# Side-chain swaps in a minibinder against a GIY-YIG nuclease

The target is a GIY-YIG nuclease family protein from Gammaproteobacteria, possibly a single domain of it. The site combines its N-terminal helix with a loop and helix near its C-terminus.

Target sequence: MVDNKLELKIAIDSFKSATDNFIQSLSFSTPELFENQIENKGLEISGVYYIEIRSEKFLRERQADWKRQFISFWDKTEFHATFTPKSKKKRLDAHKSMREWTPLYIGKSENIKKRLNDHKTLRLDQRTRGLKLDARGVYEHDCFRVSHIEISMDIYNYISATVENHFRNTINPLVGI

Starting binder, a three-helix design of 64 residues: DEDEMEELLRQMEGLSDEQQAQAARTLARLAAALSTSSDPEEALSAALRYFRDFLRESGDDDDQ

In silico complex, binder last:
């Protein structure tokens, strides 16, 4: 006896599983400095991007708790109501030790180059969410780097949120969701 | 932002019995192809184009 609804459900689950396996196989590109990536015409592409901050940028005392120093560096009260992401305890708690580069933010965009420029130059009073690195007074050459995963526009709307969430949950960038 | 994948797959559950059987066989083949493909992004793109076109031809599309 053939139950077409059951067979369809099994096939749908199989296709979702194959799609999830593809997503889990994705890897970020070799990181490059932020100042180079905002000028990179090769990043006028759709996909997921990953921003890291050089840990030395937020450290004042190497022997002190690096997570508290990051919070003090990033979560200043003047930025509370400015549409810029705060640090998240869940993500901070996921890291045992500090590395040379600290995961900062993961996002998605139909145009990664443009979005990186927004993260740098958006003003605090703009309602568009972004890191707003210039306005925070934290941007500096050699202190931020970016890697990406290109997702063609053909499939972007079908998988990009899942790709973004997958890497947020495996990398645990300190700010955002 | 919810991905459009879930909506696409949800619409298949509204197909006729014959169309569900066809969709099940095709989905199973495309899942296998995606799992073994040397170019899985293209395999996924092709699969999504097929099912979007398949659902459009069934006449079950609603304007949004």
């Amino acid at each position: 006896m053939v139950d077409n609804k059951l067979e369809l459900k099994i096939a749908i689950d199989s296709f979702k599983s194959a799609t999830d396996n593809f997503i889990q196989s994705l890897s970020f590109s070799t990181p490059e400095l932020f100042e180079n990536q905002i000028e990179n015409k090769g990043l006028e592409i759709s996909g997921v991007y990953y921003i890291e901050i050089r840990s030395e940028k937020f450290l004042r005392e190497r022997q002190a708790d690096w997570k508290r120093q990051f919070i003090s560096f990033w979560d200043k009260t003047e930025f509370h109501a400015t549409f810029t992401p705060k640090s998240k305890k869940k993500r901070l708690d996921a890291h045992k030790s500090m590395r040379e580069w600290t995961p900062l933010y993961i996002g998605k965009s139909e145009n990664i180059k443009k979005r990186l420029n927004d993260h740098k130059t958006l003003r605090l009073d703009q309602r568009t969410r972004g890191l707003k690195l210039d306005a925070r007074g934290v941007y500096e050459h050699d202190c931020f780097r970016v890697s990406h995963i290109e997702i063609s526009m053909d499939i972007y709307n079908y998988i990009s949120a899942t790709v973004e969430n997958h890497f947020r949950n495996t990398i645990n960038p300190l700010v955002g969701i | 932002d919810e991905d459009e994948m879930e909506e696409l797959l949800r619409q298949m559950e509204g197909l006729s019995d014959e169309q569900q059987a066809q969709a099940a066989r095709t989905l199973a083949r495309l899942a296998a192809a995606l799992s073994t493909s040397s170019d899985p992004e293209e395999a996924l793109s092709a699969a999504l184009r097929y099912f979007r076109d398949f659902l459009r031809e069934s006449g079950d599309d609603d304007d949004q």

Every structure and outcome here is a computational prediction, with no experimental measurement behind it. Each round makes swaps in the incumbent, the best binder so far, and is judged against it.

## Round 1: D3I/E13M/L27Y

Binder Asp3 hydrogen-bonds to the target backbone from Ser160 to Thr162, Glu13 grazes target Leu8 and Ile12, and Leu27 rests on target Ala11, Ile12 and Phe15. The variant ranks far lower. Ile3 keeps only target Tyr158, while Met13 reaches target Lys5 and Tyr27 adds target Leu8. The lost hydrogen bonds may matter, as may tyrosine's bulk.

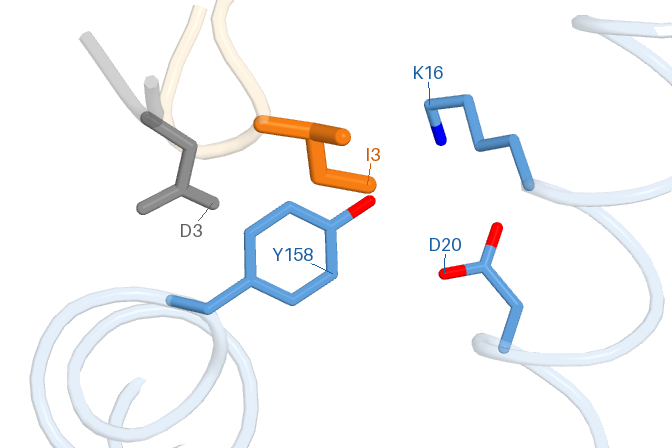
D3I near target Lys16, Asp20 and Tyr158, with the old binder laid onto the new pose (old side chain gray, new orange, target blue). Dashes in these pictures mark polar contacts in a single prediction; a bond that most other predictions lack is treated as absent in the text.

## Round 2: D3L/M5V/A24W

Alongside the Asp3 swap, this changes binder Met5, which lies against target Phe15 and Tyr158, and Ala24, which faces target Glu7 and Leu8. The ranking falls a long way. No reliable complex emerges, so the contacts cannot say which swap is responsible.

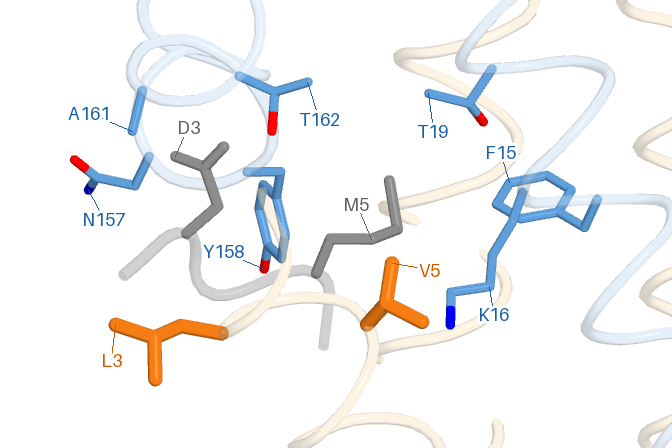
D3L/M5V laid onto the earlier pose, near target Phe15, Tyr158 and Thr162.

## Round 3: D3T

Binder Asp3, with its hydrogen bonds to target Ser160 through Thr162, now changes alone. This design ranks much lower. Thr3 touches only target Ala161, and binder Glu6 loses its salt bridge to target Lys16. A hydroxyl apparently cannot reproduce the carboxylate's hold on the backbone, which seems to matter in this starting design.

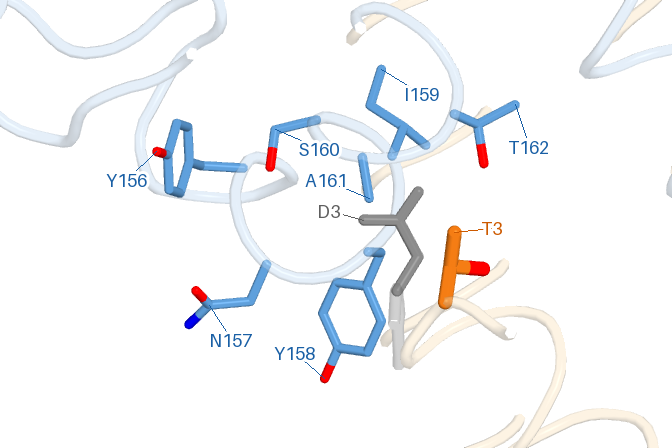
D3T beside target residues Tyr156 to Thr162.

## Round 4: E4R/A21R/S35N

Binder Glu4 contacts target Tyr158 and makes a backbone-to-backbone hydrogen bond with target Asn157. Ala21 and Ser35 only brush target Asn4 and Ala18, respectively. The trio ranks higher and becomes the incumbent.

Arg4 preserves the old contacts, Arg21 settles against target Asn4, and Asn35 meets target Ala18 and hydrogen-bonds to target Asn21. Longer polar side chains plausibly bridge gaps at the rim, though no one swap can take the credit.

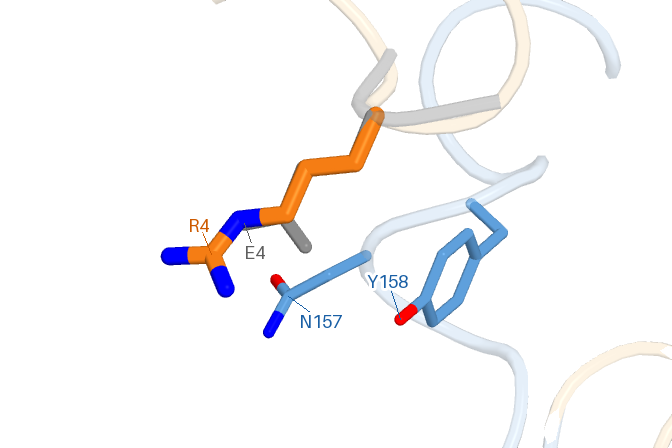
E4R with target Asn157 and Tyr158.

## Round 5: D1Y/L34Y/E41W

Binder Asp1 forms a salt bridge with target Lys108, and Leu34 sits on target Ala18. Glu41 contacts target Phe22 and Ile155 and hydrogen-bonds to target Ser152. The result ranks far below the incumbent.

Tyr34 spreads onto target Thr19 and Phe22, and Trp41 reaches target Leu26, Ile149 and Ile151. However, the Lys108 and Ser152 bonds disappear, and binder Met5 leaves target Phe15. The added hydrophobic contact probably fails to repay those losses.

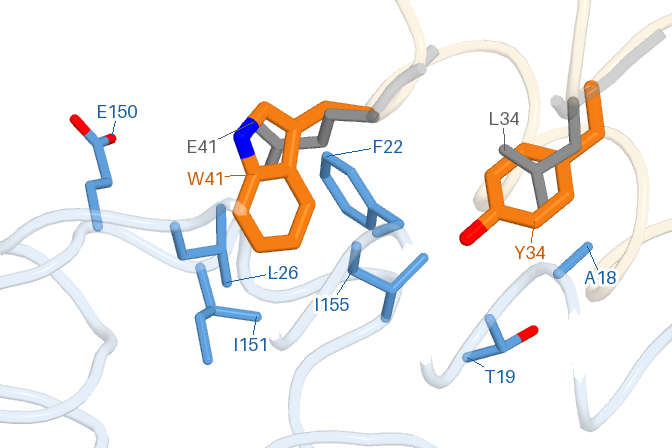
E41W/L34Y among target Ala18, Phe22, Leu26, Ile151 and Ile155.

## Round 6: D17P

Binder Asp17, in the second helix, touches target Asn4 and hydrogen-bonds to it through the backbone. Proline ranks about level, and the incumbent stays. The backbone bond survives, which suggests that the side chain contributes little.

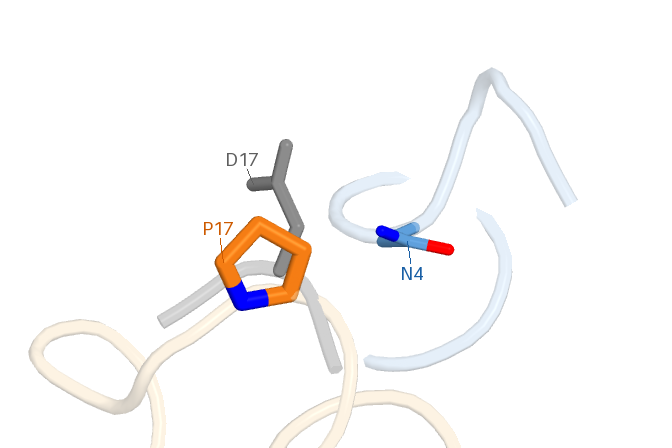
D17P next to target Asn4.

## Round 7: R52K

Binder Arg52 leans on target Tyr158 and hydrogen-bonds to it. With lysine the ranking hardly moves, so arginine is retained. Lys52 only skims the tyrosine, implying that this bond is dispensable.

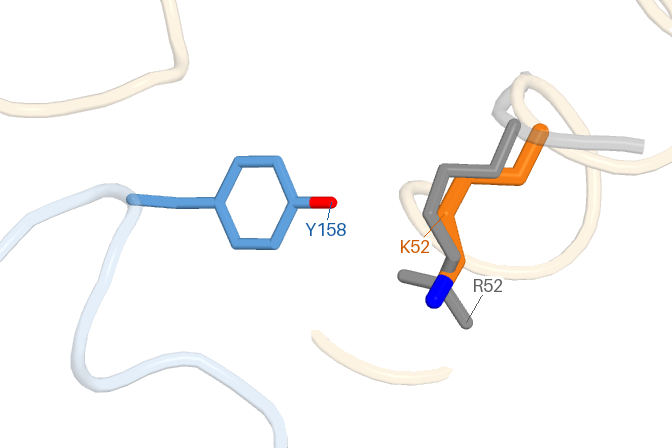
R52K next to target Tyr158.

## Round 8: A47I

Binder Ala47 faces target Phe15. The variant ranks roughly even with the incumbent and is not kept. Ile47 holds the same contact, and binder Leu9 also reaches Phe15. There seems to be room for a larger aliphatic group, but no reward.

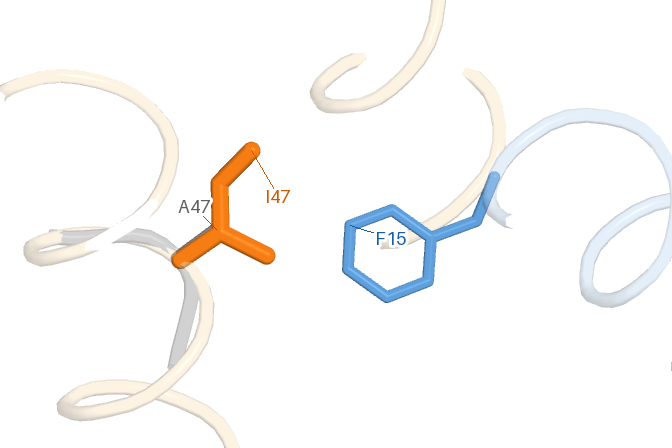
A47I against target Phe15.

## Round 9: F51L

Binder Phe51 has no persistent contact with the target. Leucine ranks higher, and this swap is carried forward. Leu51 now meets target Phe15, while binder Leu44 leaves that ring and Arg52 stops leaning on target Tyr158. The smaller, more adaptable side chain probably lets the binder's core fit better around Phe15.

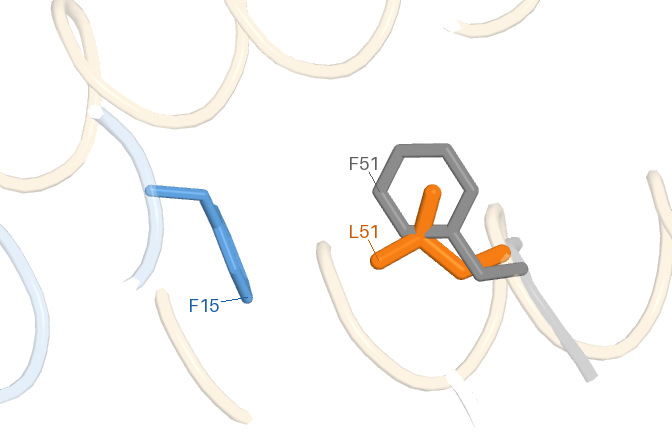
F51L with target Phe15.

## Round 10: D17W/A31F/L34I

Binder Asp17 bonds to target Asn4, Ala31 lies against target Ser14 and Phe15, and Leu34 covers target Ala18. Together the swaps rank much lower. Each new residue keeps those partners, but binder Met5, Leu9 and Gln20 lose contacts. A phenyl ring at position 31 may wedge the helices out of place, although this round does not isolate it.

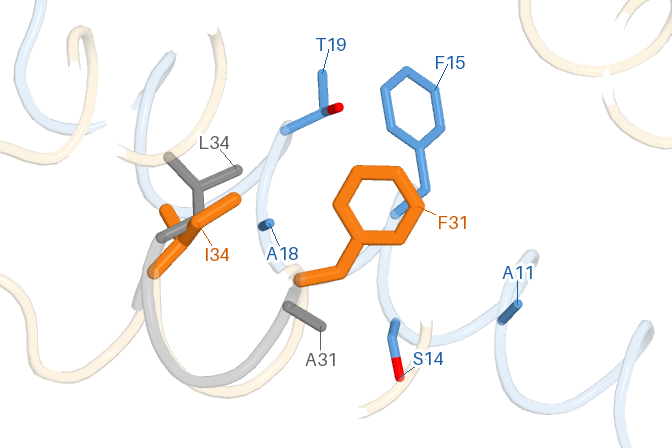
A31F/L34I along target Ala11, Ser14, Phe15, Ala18 and Thr19.

## Round 11: D3T/E42Q/S45A

Binder Asp3 still bonds to target Ser160 through Thr162. Glu42 has no lasting target partner, and Ser45 just grazes target Asp154 and Ile155. The ranking is essentially unchanged, and none of the swaps is adopted.

Gln42 and Ala45 behave like their predecessors. Thr3 disengages, and the binder also loses Arg4's backbone bond to target Asn157 and Glu6's salt bridge to target Lys16. The contacts do not explain why this costs so little.

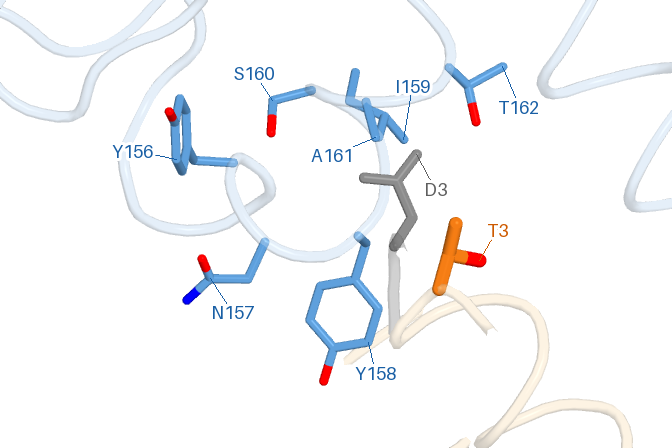
D3T beside target Tyr156 to Thr162.

## Round 12: R52Q

Binder Arg52 now just hydrogen-bonds to target Tyr158. Glutamine ranks on a par with it and is not taken up. The amide keeps the bond, so a positive charge appears unnecessary.

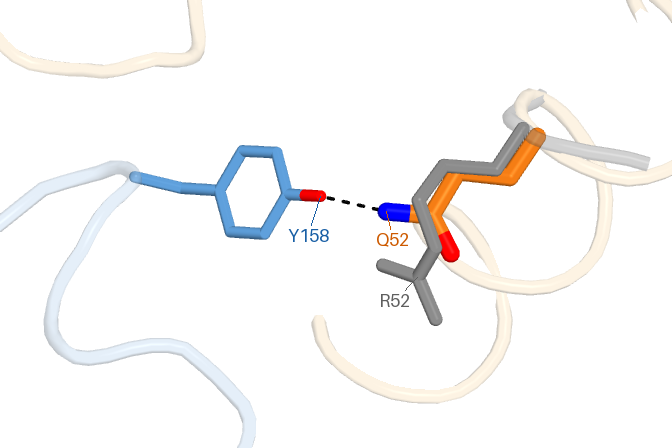
R52Q with target Tyr158.

## Round 13: M12I

Binder Met12 rests on target Leu8. The swap ranks neither clearly higher nor lower, and methionine stays. Ile12 in the binder makes the same contact, so either hydrophobic shape seems to serve.

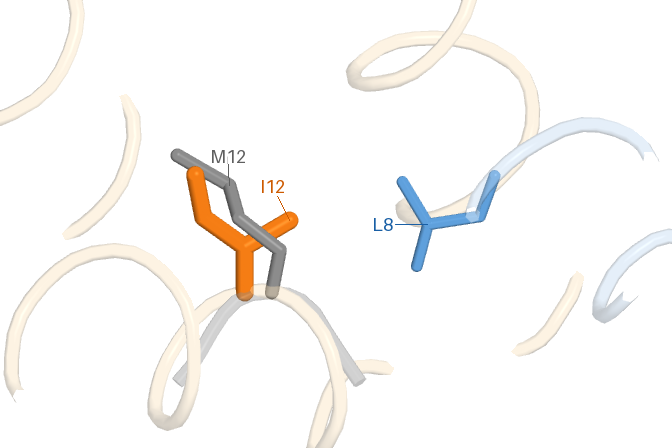
M12I against target Leu8.

## Round 14: D3T

Binder Asp3, bonded to target Ser160 through Thr162, changes alone again, this time in the current incumbent. The two rank about the same, and aspartate remains. Thr3 only brushes target Thr162, and the bonds to target Asn157 and Lys16 vanish as in round 11.

The contrast with round 3 shows that the outcome depends on the background. Perhaps the swaps adopted since then make the binder less reliant on its N-terminus.

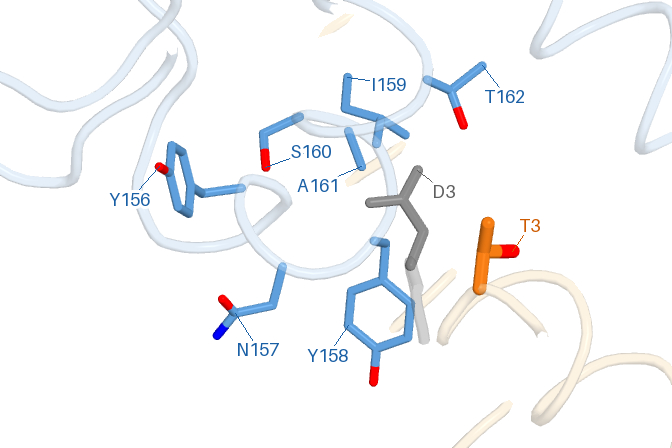
D3T alongside target Tyr156 to Thr162.

## Round 15: D17N/L44F/L51K

Binder Asp17 bonds to target Asn4, Leu44 nestles among target Phe22, Ile155 and Ile159, and Leu51 touches target Phe15. This combination ranks far lower. The complex cannot be modelled with confidence. Burying a lysine near Phe15 or crowding the space at position 44 could each be to blame.

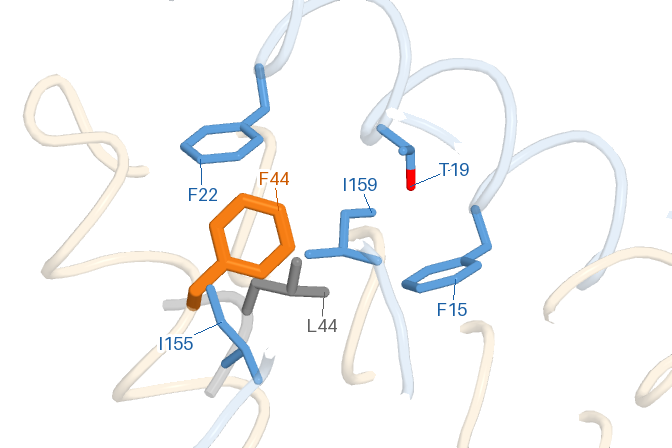
L44F near target Phe15, Thr19, Phe22, Ile155 and Ile159.

## Round 16: R52M

This swap removes the polar tip with which binder Arg52 bonds to target Tyr158. The variant ranks level and is set aside. Met52 lies against the ring instead. As with lysine and glutamine, the exact chemistry here seems unimportant.

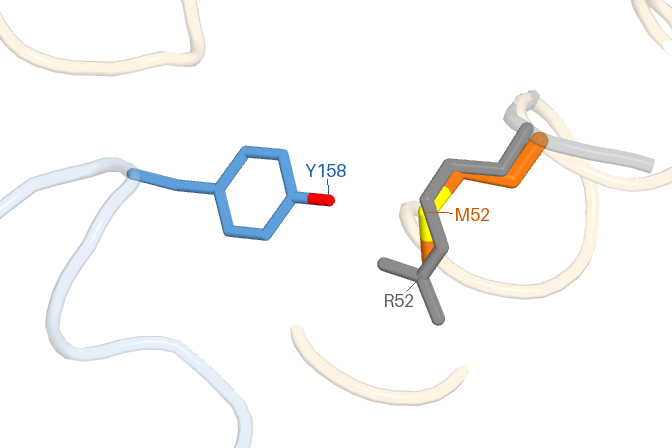
R52M beside target Tyr158.

## Round 17: A31N

Binder Ala31 sits close against target Ser14 and Phe15. Asparagine ranks far lower. It gains a hydrogen bond to the backbone of target Ala11, but binder Leu30 loses target Phe15, and Asn35 loses target Ala18 and Asn21. As with phenylalanine in round 10, the likely trouble is excess bulk where the helices approach closely.

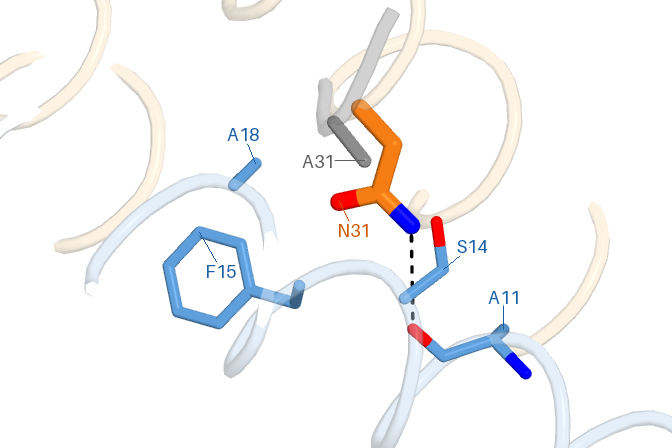
A31N among target Ala11, Ser14, Phe15 and Ala18.

## Round 18: M5G/E6R/L9V

Binder Met5 contacts target Phe15 and Tyr158, Glu6 pairs with target Lys16, and Leu9 spans target Ile12, Phe15 and Lys16. The design ranks much lower.

Gly5 only grazes target Lys16, Arg6 finds no stable partner, and Val9 keeps just target Ile12. Binder Arg4 gains a salt bridge to target Asp20, while Asp3 loses part of its hold. Thinner hydrophobic cover and a reversed charge probably let the first helix shift.

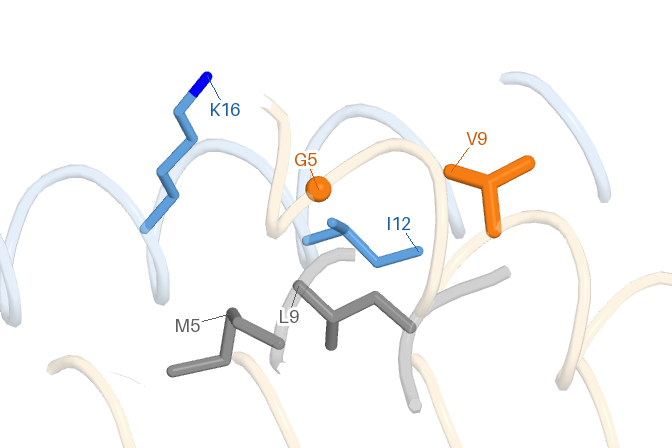
L9V/M5G near target Ile12 and Lys16, with the old binder laid onto the new pose.

## What this target wants from a binder

The best design carries E4R/A21R/S35N/F51L. It ranks higher than the start, and its predicted interface is confident.

Final sequence: DEDRMEELLRQMEGLSDEQQRQAARTLARLAAALNTSSDPEEALSAALRYLRDFLRESGDDDDQ

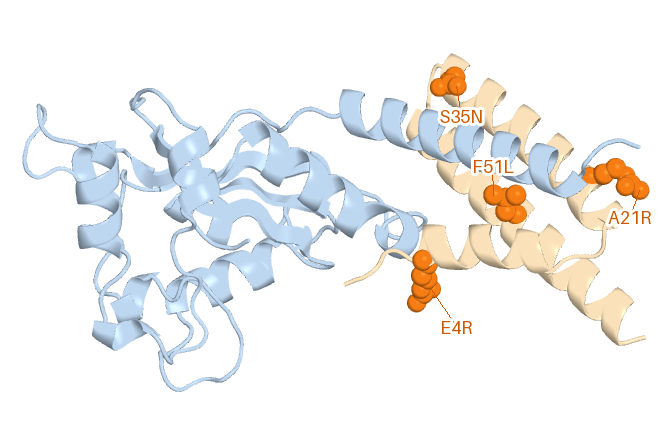
The final complex, target pale blue and binder pale orange, with side chains that differ from the start as orange spheres.

The predictions favor largely aliphatic cover for target Phe15, supplied by binder Met5, Leu9, Leu27, Leu30, Ala31, Ala47 and Leu51. The clearest single-swap evidence is for leucine over phenylalanine at 51 and alanine over asparagine at 31. Binder Leu44 and Leu48 extend this surface across target Phe22, Ile155, Tyr158 and Ile159.

At the rim, the favored design has polar side chains: binder Arg4, Arg21 and Asn35, which help as a set, and Glu41, bonded to target Ser152. Binder Asp3 is the safer choice against the target backbone at Ser160 to Thr162, although its bonds and Glu6's salt bridge are expendable in the later background. Binder positions 12, 17, 47 and 52 tolerate the single swaps tried.

The predictions argue against bulk at binder position 31. Less certainly, because these swaps came in groups, they also disfavor trimming Met5 and Leu9, putting charge at 51, and adding large aromatics along the interface.